# Editing a helical minibinder against a Nocardiopsis RHIM domain-containing protein

A lone tyrosine sits among the charged and aliphatic side chains of a mostly helical site on the target, a RHIM domain-containing protein from Nocardiopsis.

Target sequence, possibly a single domain: MSSPTEIATLAASAVVGAMANGTWSYLRGRCTELLEKHIPDGVESLLGRFDSYEETLEDTEPENRQVVTSTLTRVAARDLADVAGRSPDAAEDIRALADAAASVSGGEIVNIGTTFKNIEVGGDFNVSGRDNNITKGA

Starting 87-residue minibinder: MSREEIEAELARIRREFENIMENYSMLIEELMEMFRASREKGKSAKQARAIARLGDILFDDYEEAMEDVKRRMERLMKERAEMAESQ

Predicted starting complex, target first:
Amino acid sequence: MSSPTEIATLAASAVVGAMANGTWSYLRGRCTELLEKHIPDGVESLLGRFDSYEETLEDTEPENRQVVTSTLTRVAARDLADVAGRSPDAAEDIRALADAAASVSGGEIVNIGTTFKNIEVGGDFNVSGRDNNITKGA
Amino acid sequence: MSREEIEAELARIRREFENIMENYSMLIEELMEMFRASREKGKSAKQARAIARLGDILFDDYEEAMEDVKRRMERLMKERAEMAESQ
Repeated sequence: MSSPTEIATLAASAVVGAMANGTWSYLRGRCTELLEKHIPDGVESLLGRFDSYEETLEDTEPENRQVVTSTLTRVAARDLADVAGRSPDAAEDIRALADAAASVSGGEIVNIGTTFKNIEVGGDFNVSGRDNNITKGA
Repeated sequence: MSREEIEAELARIRREFENIMENYSMLIEELMEMFRASREKGKSAKQARAIARLGDILFDDYEEAMEDVKRRMERLMKERAEMAESQ
């Protein structure tokens, strides 16, 4: 029973993982088709954002790649969740995008465990005991 | 929505606002550490561009998240005010 937010997070993790593995070029077309179908007026903008994420990872030193991957996954998850919010039918296609991304990245091994550790999940991430008691040393 | 439902949702949105601020503070700290470590090792132009791009990406994401929270909060506060007027 995956919510659109969970699907978006999973898809973002898989897509950004593929970017980190150098396989974005194989996914770009599928991403374009998804965006053309569901948010045709936003294709250039959002695809450009994803291109920028890949460029950022490509320019990142190997020792920083895990942190950058985690950060960009969170940002991309919001991007894909927005698509699902604007087009309720998009969730199925976003799930298919996640499957395609996992396939080109070598599947099951890529970042499944690391992704969950490094990504504060969904709209509920950081729902911690600190959200209603932010008194700094006072 | 009932009055109680509106107040519960406003409280949830306030917690979301606080979580966004905390999360972005953590991400900014990580960005600053990357910058400091890169400076100590003699950063390339390539790495400097990556850090700058990531900063721009995070700032845009933060602005979008906060604007979304603002819109939702404003909508509920207007609904609450309209209920008070009808009483």

Initially, binder helix 2 laid L54, I57 and L58 across that tyrosine, Y53, and target T71, L72 and V75, while helix 1 covered target N64, V67 and V68. Each variant was compared with the parent sequence, the best design up to that point. All structures and binding effects here were computed, and only experiments could confirm them.

## Variant 1

With E22R and Y24V in helix 1, the design was predicted to bind far worse. E22 had made no stable contact, and Y24 only grazed target R74 and R78. The variant could not be placed reliably, leaving the cause unclear.

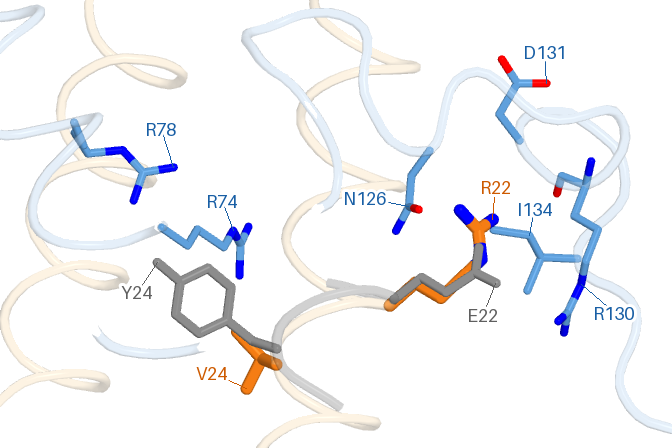
E22R and Y24V overlaid on the earlier pose near target R74 and R78, with old side chains gray, new ones orange and target residues blue. Each close-up shows one of several predicted models, with close polar atoms joined by dashes; only those that persist from model to model count as bonds in the text.

## Variant 2

E16T, N23D and D60R together outperformed the parent sequence in silico. In helix 1, T16 gained packing against target F125, while position 23 traded that ring for a salt bridge to target R74. In helix 2, previously unengaged position 60 hydrogen-bonded to target Y53, though it also lay against the like-charged target R49. The new polar pairings may have helped, but the pose moved and no edit was isolated. All three were carried forward.

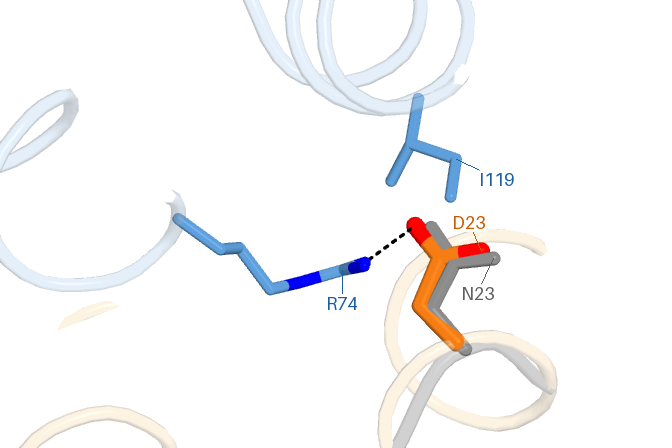
N23D near target R74 and I119, with the old binder overlaid on the new pose.

## Variant 3

The predicted effect of L54Y, I57L and D68E, all in helix 2, was strongly negative. Y54 hydrogen-bonded to target T71 but left target L72. L57 kept target Y53 while losing L72 and V75, and position 68 lost target N126. Poorer coverage of the hydrophobic patch was a plausible cause.

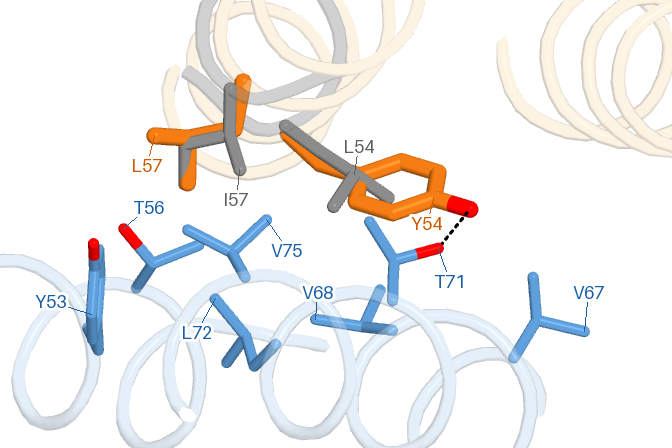
L54Y and I57L among target Y53, V68, T71, L72 and V75.

## Variant 4

K46H and D61E underperformed badly in silico. H46 largely withdrew from target D59. The longer glutamate at 61 kept the salt bridge to target R78 but approached target D79, so repulsion may have compounded the lost packing.

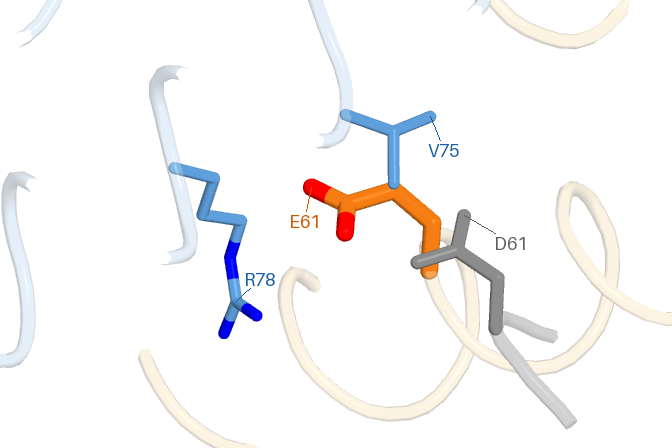
D61E beside target V75 and R78.

## Variant 5

The variant carrying D23A and E64S was predicted to bind worse. Removing both carboxylates erased their respective salt bridges to target R74 and R49, which apparently outweighed any relief of repulsion between binder E64 and target D79.

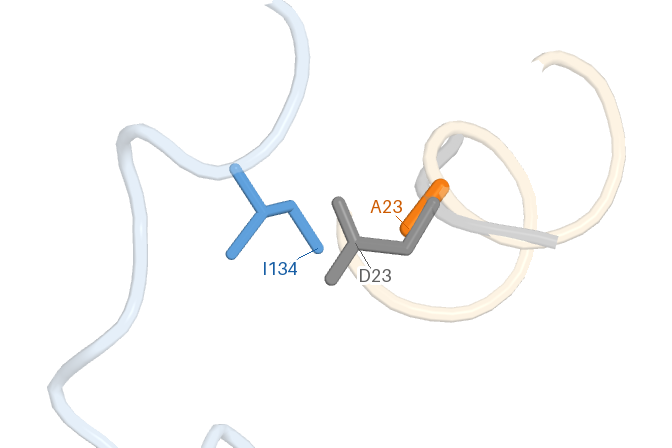
D23A near target I134, with the old binder overlaid on the new pose.

## Variant 6

K46R with D61S left predicted binding about the same. R46 added a salt bridge to target D59 and a hydrogen bond to the backbone of target E58. S61 stayed against target V75 but gave up the bridge to R78. Gain and loss may have cancelled, and the parent sequence stood.

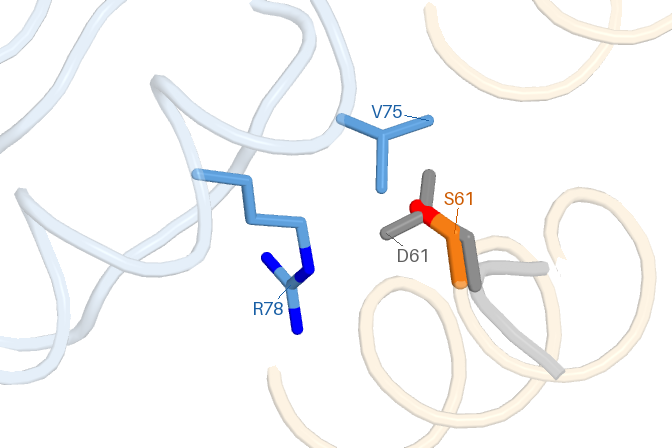
D61S beside target V75 and R78.

## Variant 7

R60F and R75I had a negative predicted effect. Phenylalanine still rested on target R49 but could not supply the hydrogen bond to target Y53, and binder E64 lost its salt bridge. Position 75 made no lasting contact either way, so the changes around 60 seemed the likelier cause.

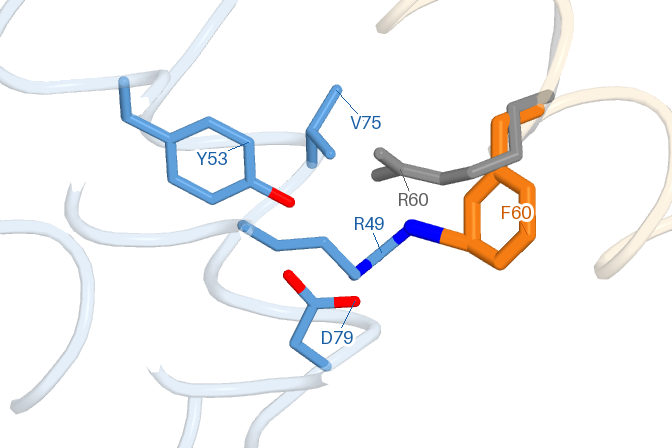
R60F among target R49, Y53, V75 and D79.

## Variant 8

With L27M and D61S, the design was predicted to bind better. In helix 1, flexible M27 spanned target T71 and R74, where leucine had reached only R74. S61 again kept target V75 without the R78 bridge, and binder T16 settled against target E120. Since D61S had appeared in a neutral pair, methionine may have made the difference, though it was never tested alone. Both edits entered the parent sequence.

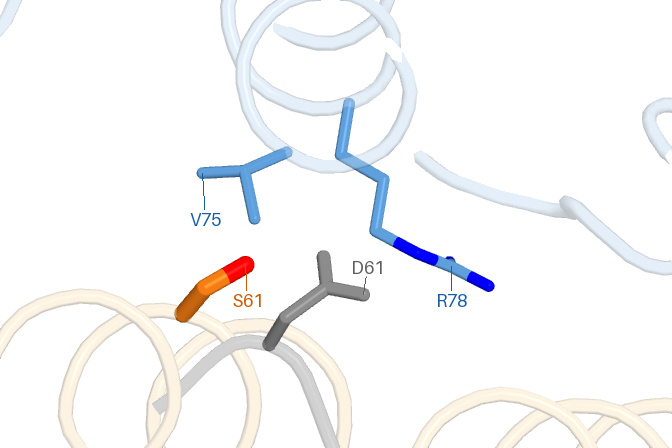
D61S next to target V75 and R78.

## Variant 9

E30I, Q47N and I57L underperformed by a wide margin in silico. Position 30 moved from target V67 to I134, and the shorter N47 lost the hydrogen bond to the backbone of target E61. L57 again shed target L72 and V75, suggesting that isoleucine's branching suited this patch.

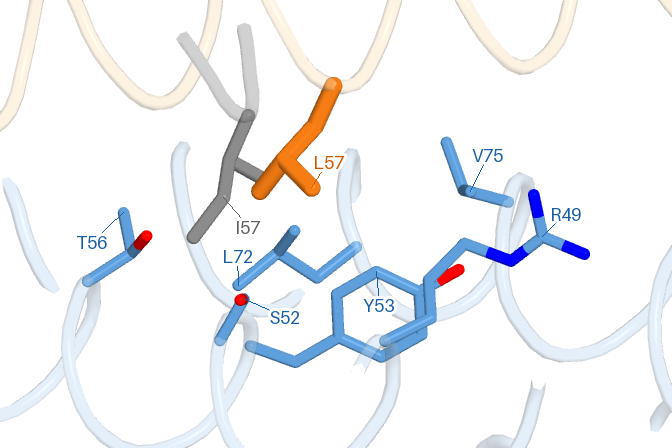
I57L among target Y53, L72 and V75.

## Variant 10

For S61W, A65D and D68L, the predicted effect was sharply negative. W61 spread over target R74, V75 and R78, D65 formed a salt bridge with that R78, and L68 had no partner. However, binder T16 lost target E120 and binder L54 lost target T71. The bulky indole may have gained local contacts by displacing the binder.

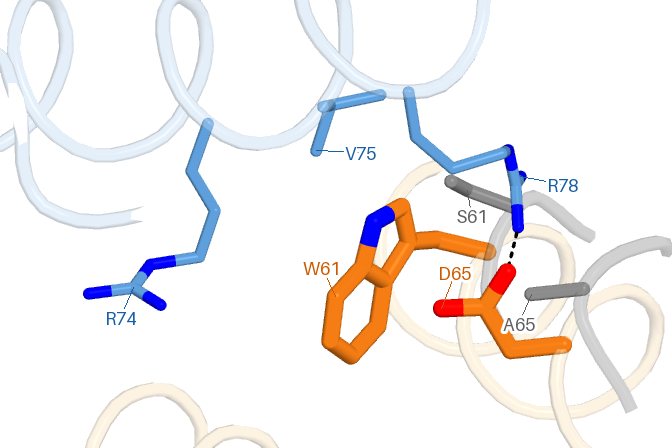
S61W and A65D beside target R74, V75 and R78.

## Variant 11

T16L, M34L and G55R roughly matched the parent sequence in silico and were not kept. L16 exchanged a hydrogen bond to target E120 for added packing on target N118. L34 held target N64 but lost V67 and V68, and position 55 remained unengaged. New contacts, including a salt bridge from binder R12 to target E120, perhaps compensated.

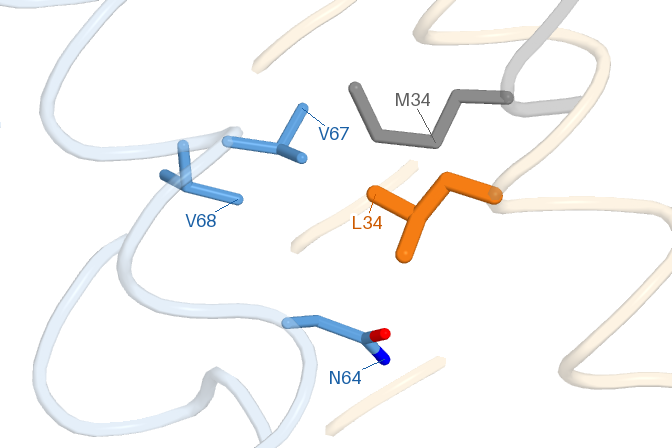
M34L beside target N64, V67 and V68.

## Variant 12

Combining I20L, M34R and S44G gave a design predicted to bind much worse. Position 20 still only brushed target R78. R34 kept target V67 but lost N64 and V68, and glycine in the binder's loop removed a hydrogen bond to target E61. A charge beside the valines and a looser loop could both have contributed.

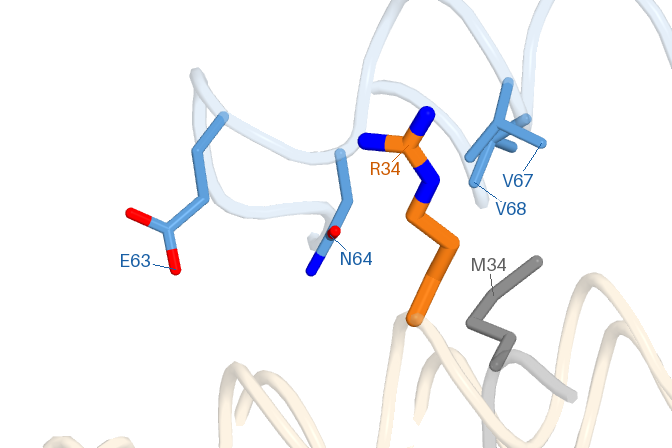
M34R among target E63, N64, V67 and V68.

## Variant 13

N19F, A50F and E64D underperformed in silico. F19 remained peripheral, F50 extended from target D59 to T56 and T60, and D64 preserved the bridge to target R49. Binder T16 and K46 lost their partners as the pose moved, possibly to accommodate the ring at 50.

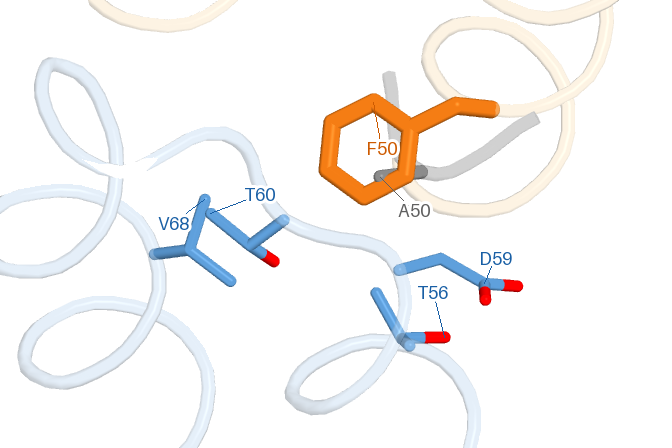
A50F near target T56, D59 and T60.

## Variant 14

The predicted effect of R15Q and Q47A was essentially neutral, and neither was retained. Position 15 stayed unengaged, while A47 still touched target E61 without the backbone hydrogen bond. That bond therefore looked dispensable, as did the contacts of binder T16 with target E120, which also disappeared.

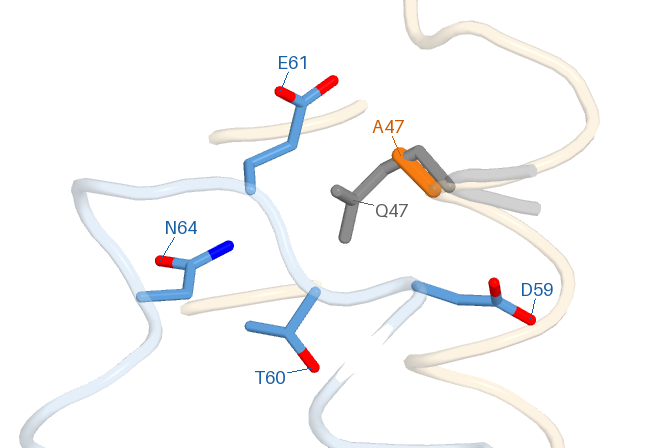
Q47A near target D59, T60 and E61.

## Variant 15

With L58T, E64V and R72Q, the binder was predicted to bind worse. The smaller T58 scarcely reached target T71, and V64 could not pair with target R49. Either loss could have mattered, whereas position 72 was marginal before and after.

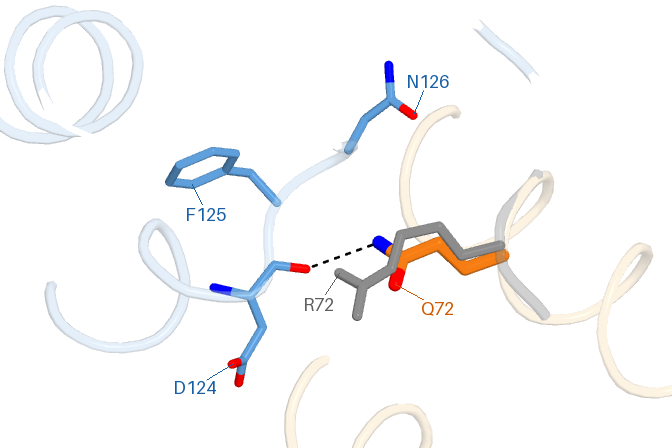
R72Q near target D124, F125 and N126, with the old binder overlaid on the new pose.

## Variant 16

Y24W, L58K and R72A had a large negative predicted effect. W24 lost the tyrosine's packing against target R78, and A72 gave up only faint contacts. K58 still met target T71 but brought a positive charge near target R74, probably an unfavorable pairing.

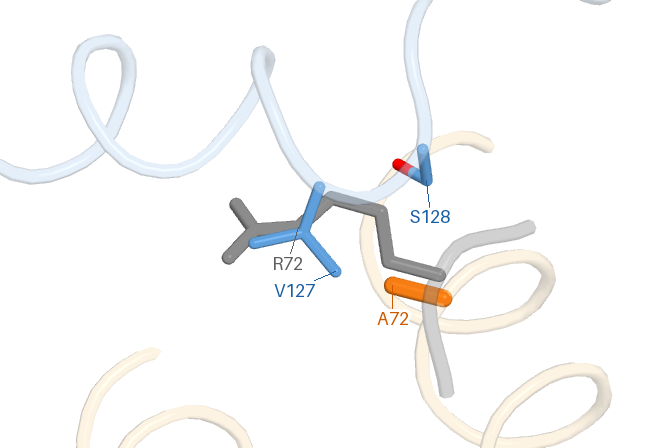
R72A near target V127 and S128, with the old binder overlaid on the new pose.

## Variant 17

R15Y, Q47Y and L54K greatly underperformed in silico. Beforehand, R15 had been free, Q47 had met target E61, and L54 had rested on target T71 and L72. No reliable pose emerged, so a penalty for burying lysine remained a conjecture.

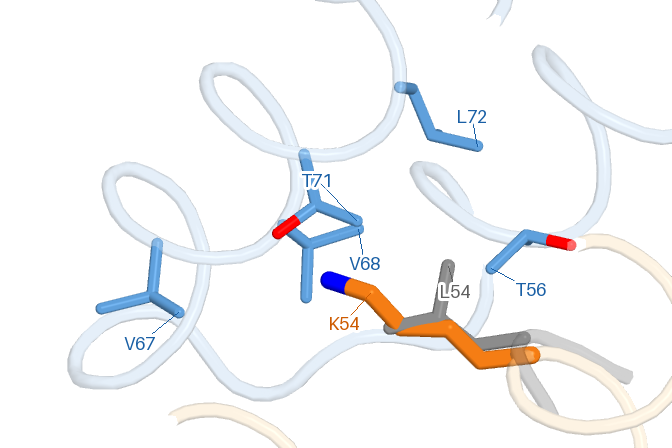
L54K overlaid on the earlier pose near target V68, T71 and L72.

## The final design and what the target wants

Variant 8 was the best overall, carrying E16T, N23D, L27M, D60R and D61S. It was predicted to bind far better than the start, with a confidently modelled interface.

Final sequence: MSREEIEAELARIRRTFENIMEDYSMMIEELMEMFRASREKGKSAKQARAIARLGDILFRSYEEAMEDVKRRMERLMKERAEMAESQ

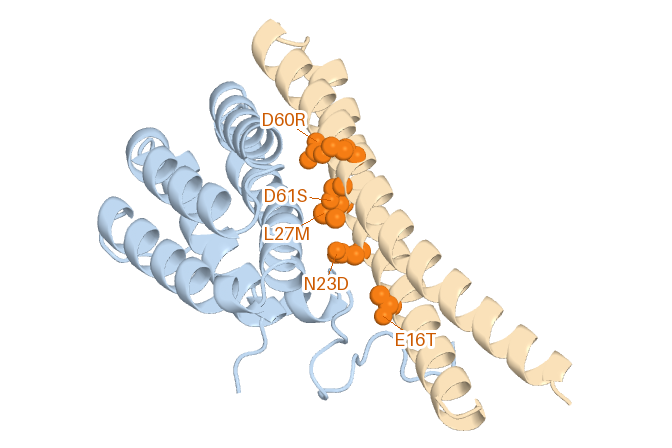
The final complex, with the target pale blue, the binder pale orange and side chains that differ from the start as orange spheres.

Because edits always came in groups, preferences at single positions were inferences. The predictions favored an aliphatic center, with binder L54, I57 and L58 covering target Y53, T71, L72 and V75. Beside it, M27 spanned target T71 and R74, and M34 covered target N64, V67 and V68.

Around that center, they favored polar side chains: glutamate at 64 facing target R49, a small residue at 61, and the set of T16, D23 and R60. Some of these pairings were fluid, since D23 ended against target N118 and R60 no longer hydrogen-bonded to target Y53.

The predictions disfavored variants with positive charges at binder positions 34, 54 or 58, leucine at 57, or large rings at 50, 54 or 61. Extra local contacts often failed to pay when established packing was lost elsewhere.